# Side-chain substitutions in a minibinder against a HicB-like antitoxin

The target is a HicB-like antitoxin domain-containing protein from Pseudomonadota.

Target sequence: MRYPVLIEAGDERTAWGVVVPDLPGCFSAADTLEDALSAAEEAALAWIDAALDDGRSIPTPSAPQKIAAEASKDIRWILAYICIDPALLDDTIERVNISLPRRILARLDAQARAAGESRSSYIAHLAALG

Starting minibinder sequence: MKRIEFEKYNAYLEFPEDVPEEVIEEVKEETEEFLEENKDIKGPLVGTFQYKGNKFFLKAYPN

Predicted starting complex, target first:
């Protein structure tokens, strides 16, 4: 799945800036274009996680013609795309079976209890951090 | 990871523990200015950025 982004080129004194128009409030900045785009993908995933945690739907990517028209209004904007794995937008529950050494499972459950979470909630929490 | 809260903006800034204190203070000041400028935005503000070779993550719910 590809979301259009608008890029403002950096120079010696300013960072490269990226915004994701379909995800209002999602942005990144970095010293190089490559890093700014990678950071934009990270920011987009975090924005999506926040929206899903709030029970909100995720905006679908705008038609390319719409964003291209917007980009043409200001010569400073560079149009590009970031890629988001569609599986990362799917908040439906899937039951899974796992096998762990008993000593490791004991540690996992102790950590979950200390955090005030169920085993499943704690596992999801760890994966979302990473 | 180390976290700084901005209670006025319902926001936090997150970064690695090895970031120099001088850099943290500079980013903290810039972040407060950014949050004030964007306090009327509806919904989450989520950004990842680099400053002086250090990565930062900002999340805010201004409204």
């Amino acid at each position: 799945m590809r979301y259009p982004v608008l890029i403002e080129a950096g120079d010696e004194r300013t960072a490269w800036g990226v915004v994701v128009p379909d995800l209002p409030g999602c942005f990144s900045a970095a010293d190089t274009l490559e890093d700014a785009l990678s950071a934009a993908e990270e920011a987009a995933l975090a924005w999506i996680d926040a929206a899903l945690d709030d029970g909100r739907s995720i905006p679908t990517p705008s038609a390319p013609q719409k964003i291209a028209a917007e980009a043409s209004k200001d010569i400073r904007w560079i149009l590009a795309y970031i890629c988001i794995d569609p599986a990362l937008l799917d908040d439906t529950i899937e039951r899974v079976n796992i096998s762990l050494p008993r000593r490791i499972l004991a540690r996992l459950d102790a950590q979950a209890r200390a955090a005030g979470e169920s085993r499943s909630s704690y596992i999801a929490h760890l994966a979302a951090l990473g | 990871m180390k976290r700084i809260e901005f209670e006025k903006y319902n926001a936090y800034l997150e970064f690695p523990e090895d970031v120099p204190e001088e850099v943290i203070e500079e980013v903290k000041e810039e972040t407060e200015e950014f949050l004030e400028e964007n306090k009327d935005i509806k919904g989450p503000l989520v950004g990842t950025f680099q400053y002086k070779g250090n990565k930062f993550f900002l999340k805010a719910y201004p409204n």

All structures and outcomes here are computed, with a prediction of the complex standing in for an assay.

## The pairing strand and its approach loop

The first trial combines Pro44→Met, in the loop before the binder's third strand, with Gly47→Tyr and Gln50→His in the strand itself, and predicted binding is far weaker. In the starting design, Pro44 rests against target Trp47, Gly47 only grazes the target, and Gln50 pairs its backbone with target Ala29. The variant cannot be placed with confidence, and no single substitution can be blamed. The starting design remains the parent sequence.

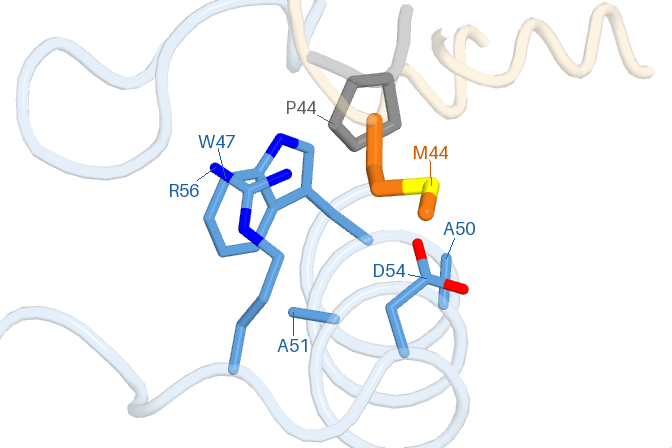
Pro44→Met, laid onto the earlier design's pose near target Trp47, Ala50 and Ala51, with the old side chain gray, the new one orange and target residues blue. Only one of the repeated predictions is pictured each time, with dashes for its possible hydrogen bonds; some don't hold up in repeat predictions, and the text doesn't count them.

Val46→Ser and Gln50→Val in the third strand, together with Lys59→Trp in the fourth, rank worse. Binder Val46 normally hydrogen-bonds to the backbone of target Gly25 and Phe27 while its side chain meets Ala43, Ala46 and Trp47 on a target helix. A small polar serine plausibly suits that nonpolar patch poorly, but the variant has no reliable binding geometry and the substitutions are not separated.

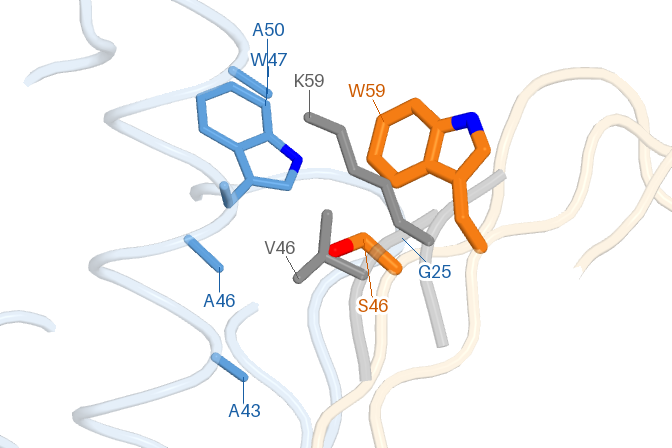
Val46→Ser and Lys59→Trp, with target Gly25, Ala43, Ala46, Trp47 and Ala50.

With Gly47→Phe alone, the modelled interaction gets much stronger. Where glycine offered no side chain, the ring lies across Phe27, Ser28 and Ala29 of the target strand, and covering this surface probably accounts for the gain. Binder Ile41 also reaches target Gly25 and Phe27, and binder Pro44 reaches target Ala51, although the salt bridge from binder Lys55 to target Glu42 is lost. Phe47 enters the parent sequence.

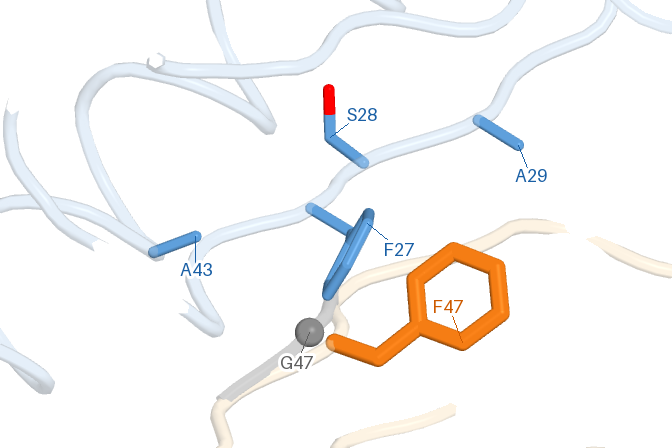
Gly47→Phe beside target Phe27, Ser28, Ala29 and Ala43.

The loop substitution Gly43→Gln is predicted to impair binding severely. The glycine makes only glancing contact with target Arg56, and the variant yields no trustworthy complex, so the contacts do not explain the loss. The loop may need a backbone conformation that glycine adopts more easily.

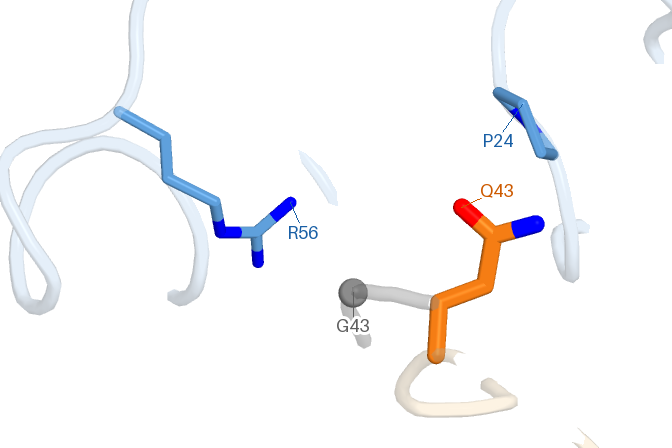
Gly43→Gln near target Pro24 and Arg56.

One residue along, Pro44→Tyr underperforms in silico by a wide margin. Proline nestles against Trp47, Ala50 and Ala51 of the target helix. Tyrosine keeps the backbone hydrogen bond to Trp47 and adds hydrogen bonds to target Ala50 and Asp54, but no longer packs against Trp47 or Ala51. Binder Leu45 also leaves target Gly25, and binder Gln50 loses its hydrogen bonds to target Asp31 and Asp35. The new polar contacts apparently cannot replace proline's compact fit.

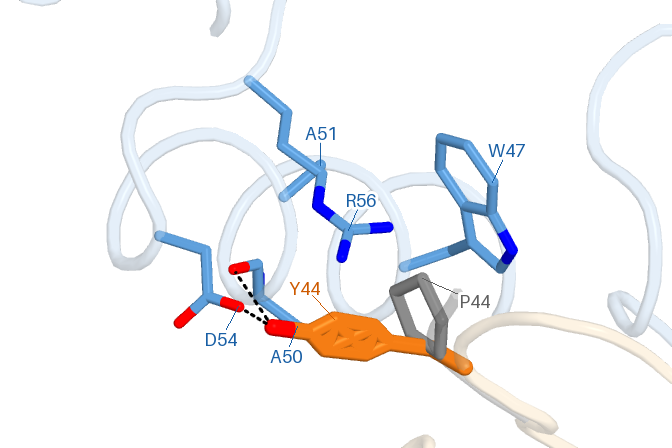
Pro44→Tyr with target Trp47, Ala50, Ala51 and Asp54.

Leu45→Val, at the start of the third strand, is predicted to improve binding. Leucine touches target Gly25 and Phe27, whereas valine touches only Gly25, and Asn38 of the binder's helix now settles against Phe27. The shorter, β-branched side chain may favor the strand conformation while leaving room for the helix. Val45 is carried forward alongside Phe47.

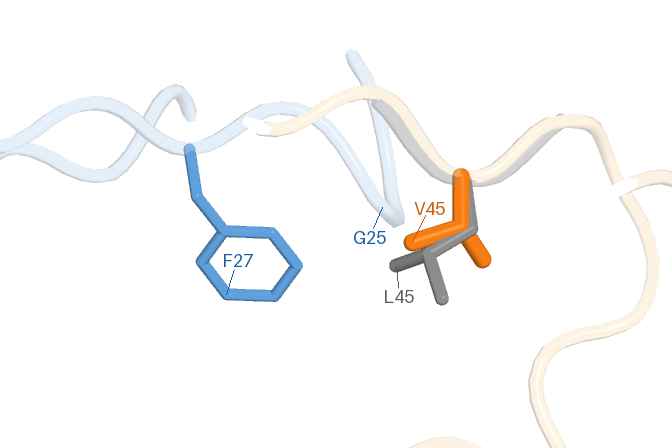
Leu45→Val next to target Gly25 and Phe27.

## The surfaces around target Phe27 and Trp47

In the binder's helix, Asn38→Asp ranks far worse than the updated parent sequence. Asparagine leans on target Phe27, but aspartate finds no lasting partner. Binder Phe34 also leaves that ring, binder Ile41 leaves target Gly25, and the backbone hydrogen bond from binder Pro44 to target Trp47 disappears. Since the side chain hardly changes in size, the likely cause is the cost of burying a negative charge against an aromatic surface.

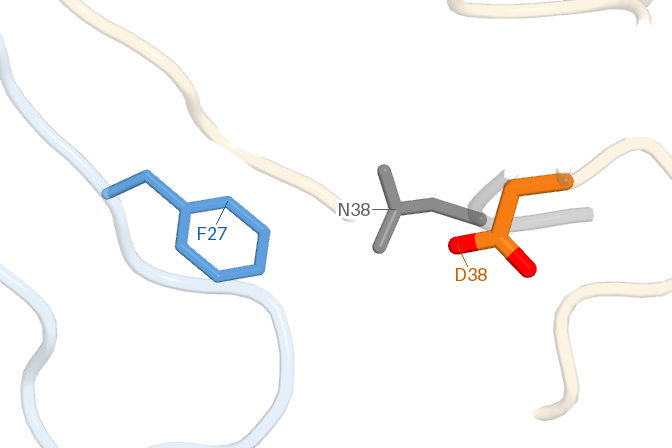
Asn38→Asp beside target Phe27.

Predicted binding is weaker with Pro44→Gln. Glutamine stays against target Trp47 and hydrogen-bonds to its backbone, but gives up proline's contacts with target Ala50 and Ala51. Packing is also lost between binder Asn38 and target Phe27, and between binder Thr48 and target Ala39. As with tyrosine, a hydrogen-bonding side chain seems a poor exchange for a small, rigid ring.

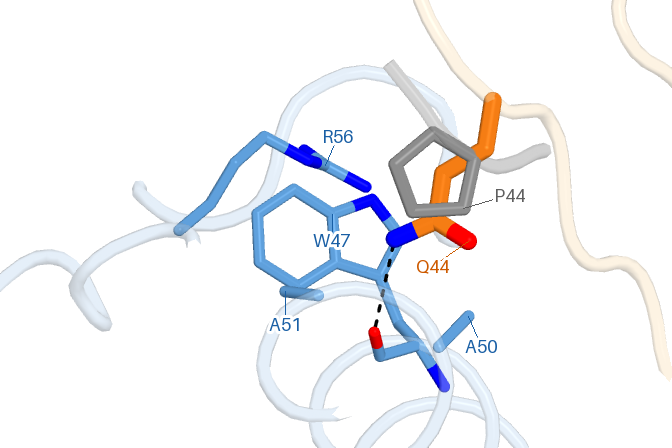
Pro44→Gln with target Trp47, Ala50, Ala51 and Arg56.

The trial of Val46→Asp makes the modelled interaction much weaker. No dependable pose emerges, so the explanation rests on valine's surroundings, the nonpolar side chains of target Ala43, Ala46 and Trp47. A carboxylate there would probably shed water without finding a compensating charge, and could disturb the strand pairing as well.

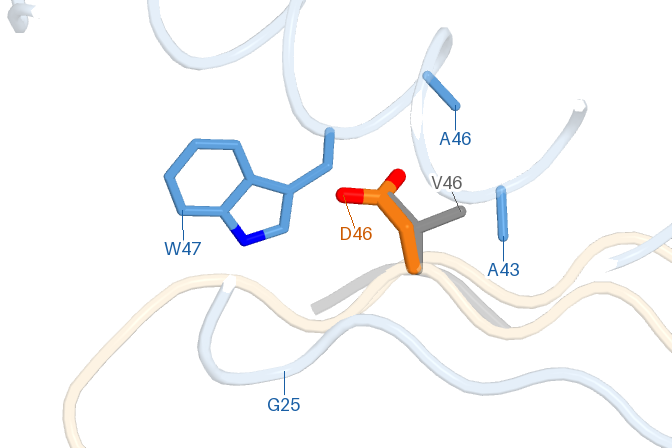
Val46→Asp among target Gly25, Ala43, Ala46 and Trp47.

Phe47→Ile is predicted to impair binding greatly. Isoleucine still meets target Phe27 but does not extend over Ser28 and Ala29, and binder Thr48 loses its packing against target Glu42. Hydrophobicity alone therefore appears insufficient at position 47, where the broad, flat phenyl ring covers more of the target strand.

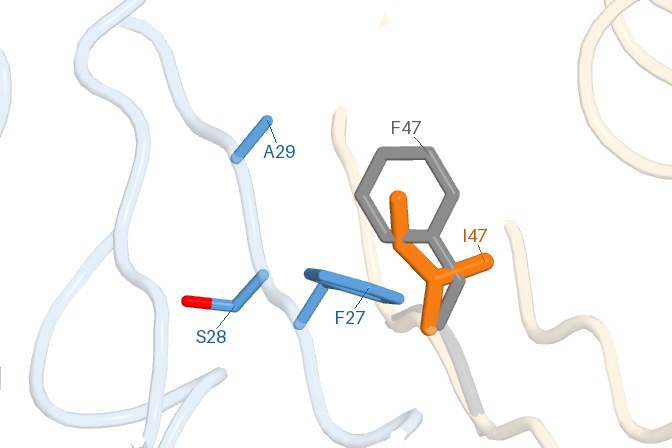
Phe47→Ile over target Phe27, Ser28 and Ala29.

Made together, Gly43→Asp, Val45→Gln and Val46→Met underperform the parent sequence in silico. Asp43 gains a salt bridge to target Arg56 and contact with target Trp47, and Met46 preserves valine's contacts, but Gln45 merely brushes target Pro24 and Gly25. Although binder Phe47, Thr48 and Phe57 pick up some packing, binder Phe34 and Asn38 come away from target Phe27, and binder Ile41 from target Gly25. That loosening may outweigh the gains, though it cannot be traced to one substitution.

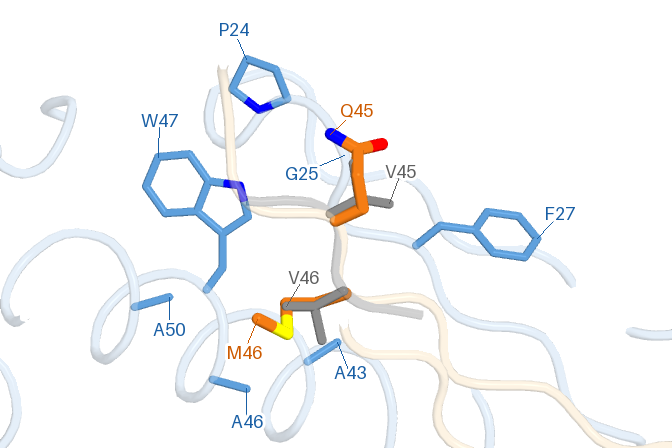
Val46→Met and Val45→Gln, with target Pro24, Gly25, Phe27, Ala43, Ala46 and Trp47.

The next trial joins Thr31→Val in the helix with Pro44→Leu and the reversion Val45→Leu, and it ranks far worse. Binder position 31 has no stable contact with the target in either form. Leu44 touches target Trp47 and Ala50 but loses Ala51 and the backbone hydrogen bond to Trp47. Leu45 shifts from target Gly25 to Phe27, which binder Asn38 no longer reaches. Despite a new hydrogen bond from binder Tyr61 to target Asp54, the result agrees with the earlier preferences for Pro44 and Val45, without isolating either.

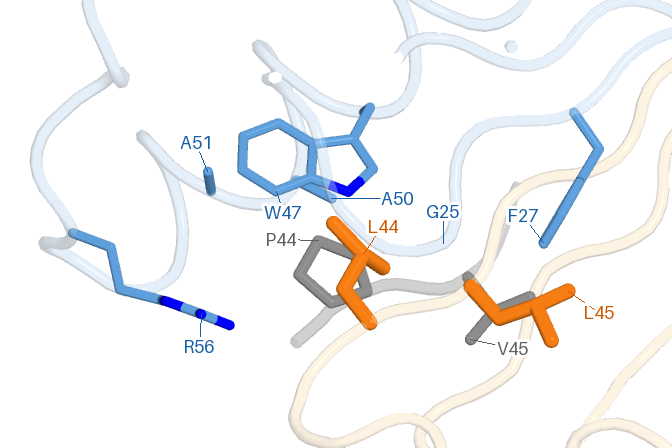
Pro44→Leu and Val45→Leu, with target Gly25, Phe27, Trp47, Ala50 and Ala51.

## The target helix and the rim of the interface

Lys42→Asp in the loop, with Thr48→Val and Gln50→Thr in the third strand, gives stronger predicted binding. Asp42 forms a salt bridge with target Arg56, where the like-charged lysine made a backbone hydrogen bond. Val48 gives up threonine's hydrogen bond to target Ala39 but retains the strand pairing and the packing against target Ala39, Glu42 and Ala43. Thr50 keeps only the backbone pairing with target Ala29, and binder Ile41 gains contact with target Pro24. Better charge matching and a more nonpolar position 48 are both plausible contributors, and all three substitutions pass into the parent sequence.

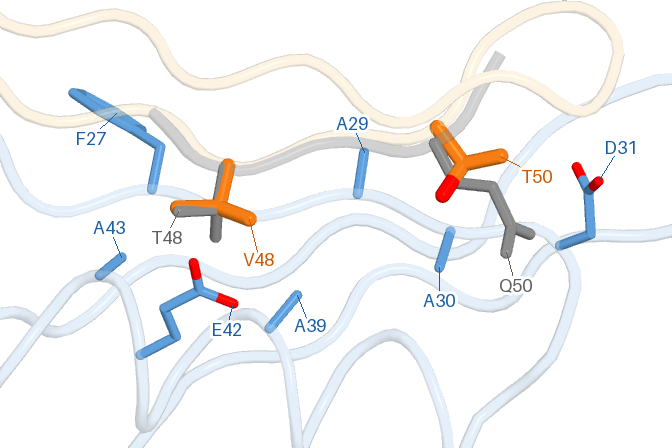
Thr48→Val and Gln50→Thr, with target Phe27, Ala29, Ala30, Asp31, Ala39, Glu42 and Ala43.

Val48→Ile leaves predicted binding essentially unchanged. Isoleucine pairs with target Phe27 and Ala29 and lies against target Ala39, Glu42 and Ala43, just as valine does. The site seems to accept the extra carbon without rewarding it, and Val48 stays.

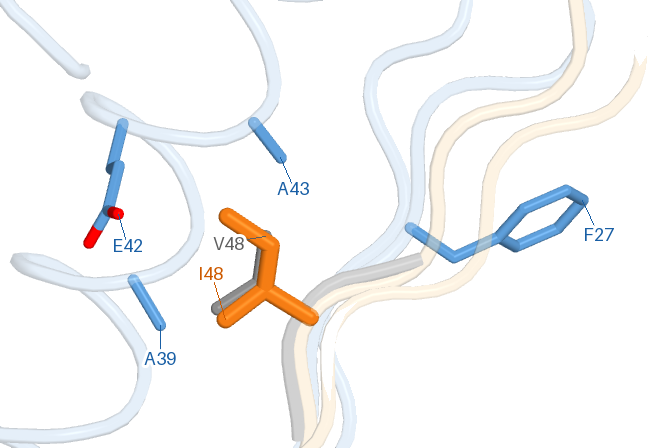
Val48→Ile among target Phe27, Ala39, Glu42 and Ala43.

Further along the strand, Thr50→Leu ranks about level with the parent sequence. Leucine keeps the backbone pairing with target Ala29 and adds packing against target Ala30 and Asp35. This suggests that position 50 contributes mainly through its backbone, and threonine is retained.

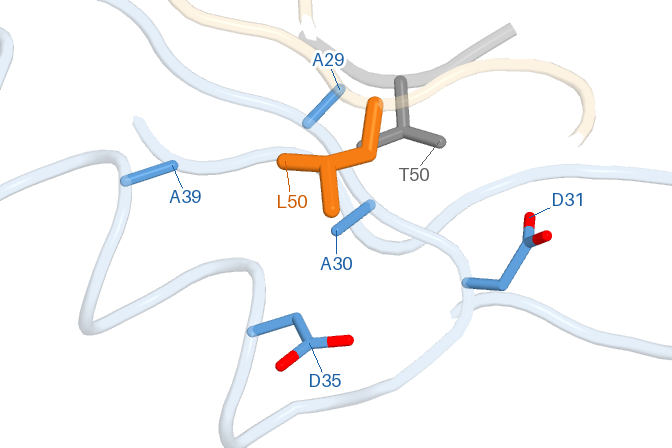
Thr50→Leu near target Ala29, Ala30, Asp31 and Asp35.

On the fourth strand, Phe57→His makes the modelled interaction neither appreciably stronger nor weaker. Phenylalanine rests on target Ala46, whereas histidine contacts and hydrogen-bonds to target Glu42. Binder Val48 loses its contact with that glutamate, while binder Tyr61 gains one with target Ala50. These exchanges appear to cancel, and the substitution is not kept.

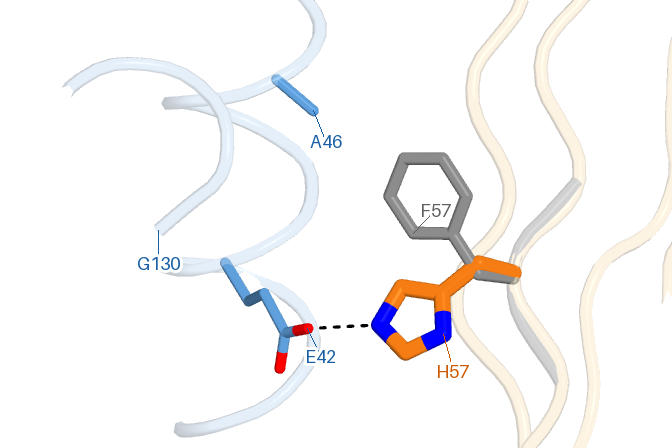
Phe57→His with target Glu42 and Ala46.

## The binder's helix and flanking strands

Tyr12→Leu in the second strand, combined with Phe34→Ile and Asn38→Tyr in the helix, is predicted to impair binding. Binder position 12 makes no persistent target contact before or after. Tyr38 still lies against target Phe27, but Ile34 scarcely reaches it. Binder Ile41 and Val45 both lose target Gly25, and binder Val48 loses target Glu42. Redistributing bulk around Phe27 may unsettle the neighboring packing, although an effect of Leu12 on the binder's own fold cannot be excluded.

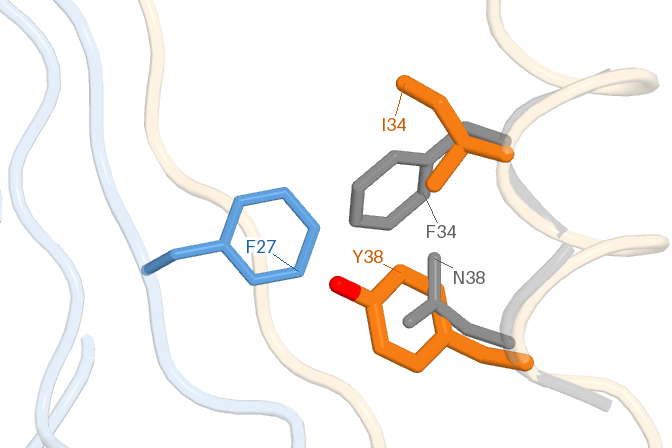
Asn38→Tyr and Phe34→Ile beside target Phe27.

Lys55→Tyr, on the fourth strand, performs about as well in silico as the parent sequence. In that parent, Lys55 again forms its salt bridge with target Glu42, and tyrosine replaces this with a hydrogen bond and packing against the same residue. A positive charge thus seems dispensable here, but the exchange brings no gain and Lys55 remains.

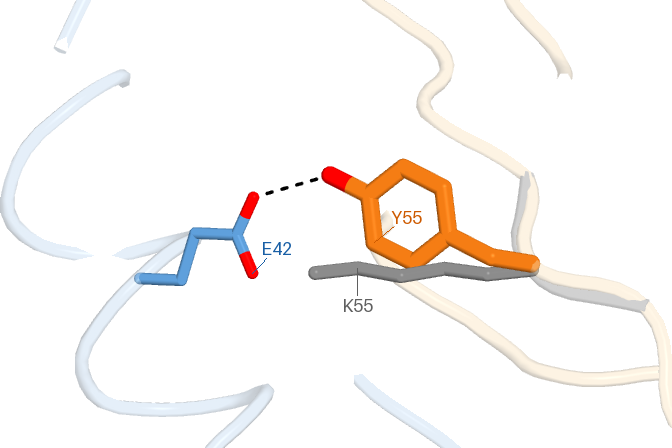
Lys55→Tyr next to target Glu42.

## What the target asks of a binder

The best design carries Lys42→Asp, Leu45→Val, Gly47→Phe, Thr48→Val and Gln50→Thr. It ranks far better than the starting design, and its interface is predicted with confidence.

Final sequence: MKRIEFEKYNAYLEFPEDVPEEVIEEVKEETEEFLEENKDIDGPVVFVFTYKGNKFFLKAYPN

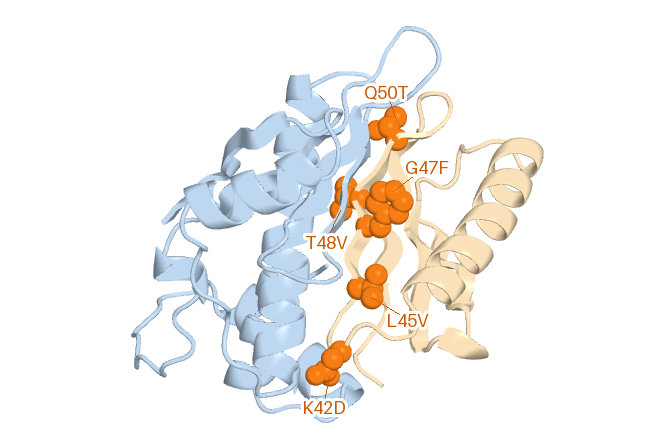
The final complex, with the target pale blue, the binder pale orange and the side chains that differ from the start as orange spheres.

The predictions favor a binder strand whose backbone, at positions 46, 48 and 50, pairs with target Gly25, Phe27 and Ala29, with nonpolar side chains on both faces. Toward the target helix, they favor valine at 46 and valine or isoleucine at 48. Across the target strand they favor phenylalanine at 47, which gives the largest predicted gain and which isoleucine cannot replace. Binder Phe34 and Asn38 complete the cover of target Phe27, while binder Ile41 and a compact Val45 sit against target Gly25.

In the loop, the favored residues are Gly43 and Pro44, the latter fitted against target Trp47, Ala50 and Ala51. An aspartate at 42 complements target Arg56, although its benefit is seen only in combination. Binder positions 50, 55 and 57 are more permissive, accepting leucine, tyrosine and histidine respectively.

The predictions disfavor a negative charge at binder position 38 or 46, larger replacements for the loop's glycine and proline, and changes that uncover target Phe27. In these models, added hydrogen bonds or salt bridges at the rim do not make up for lost packing at the center.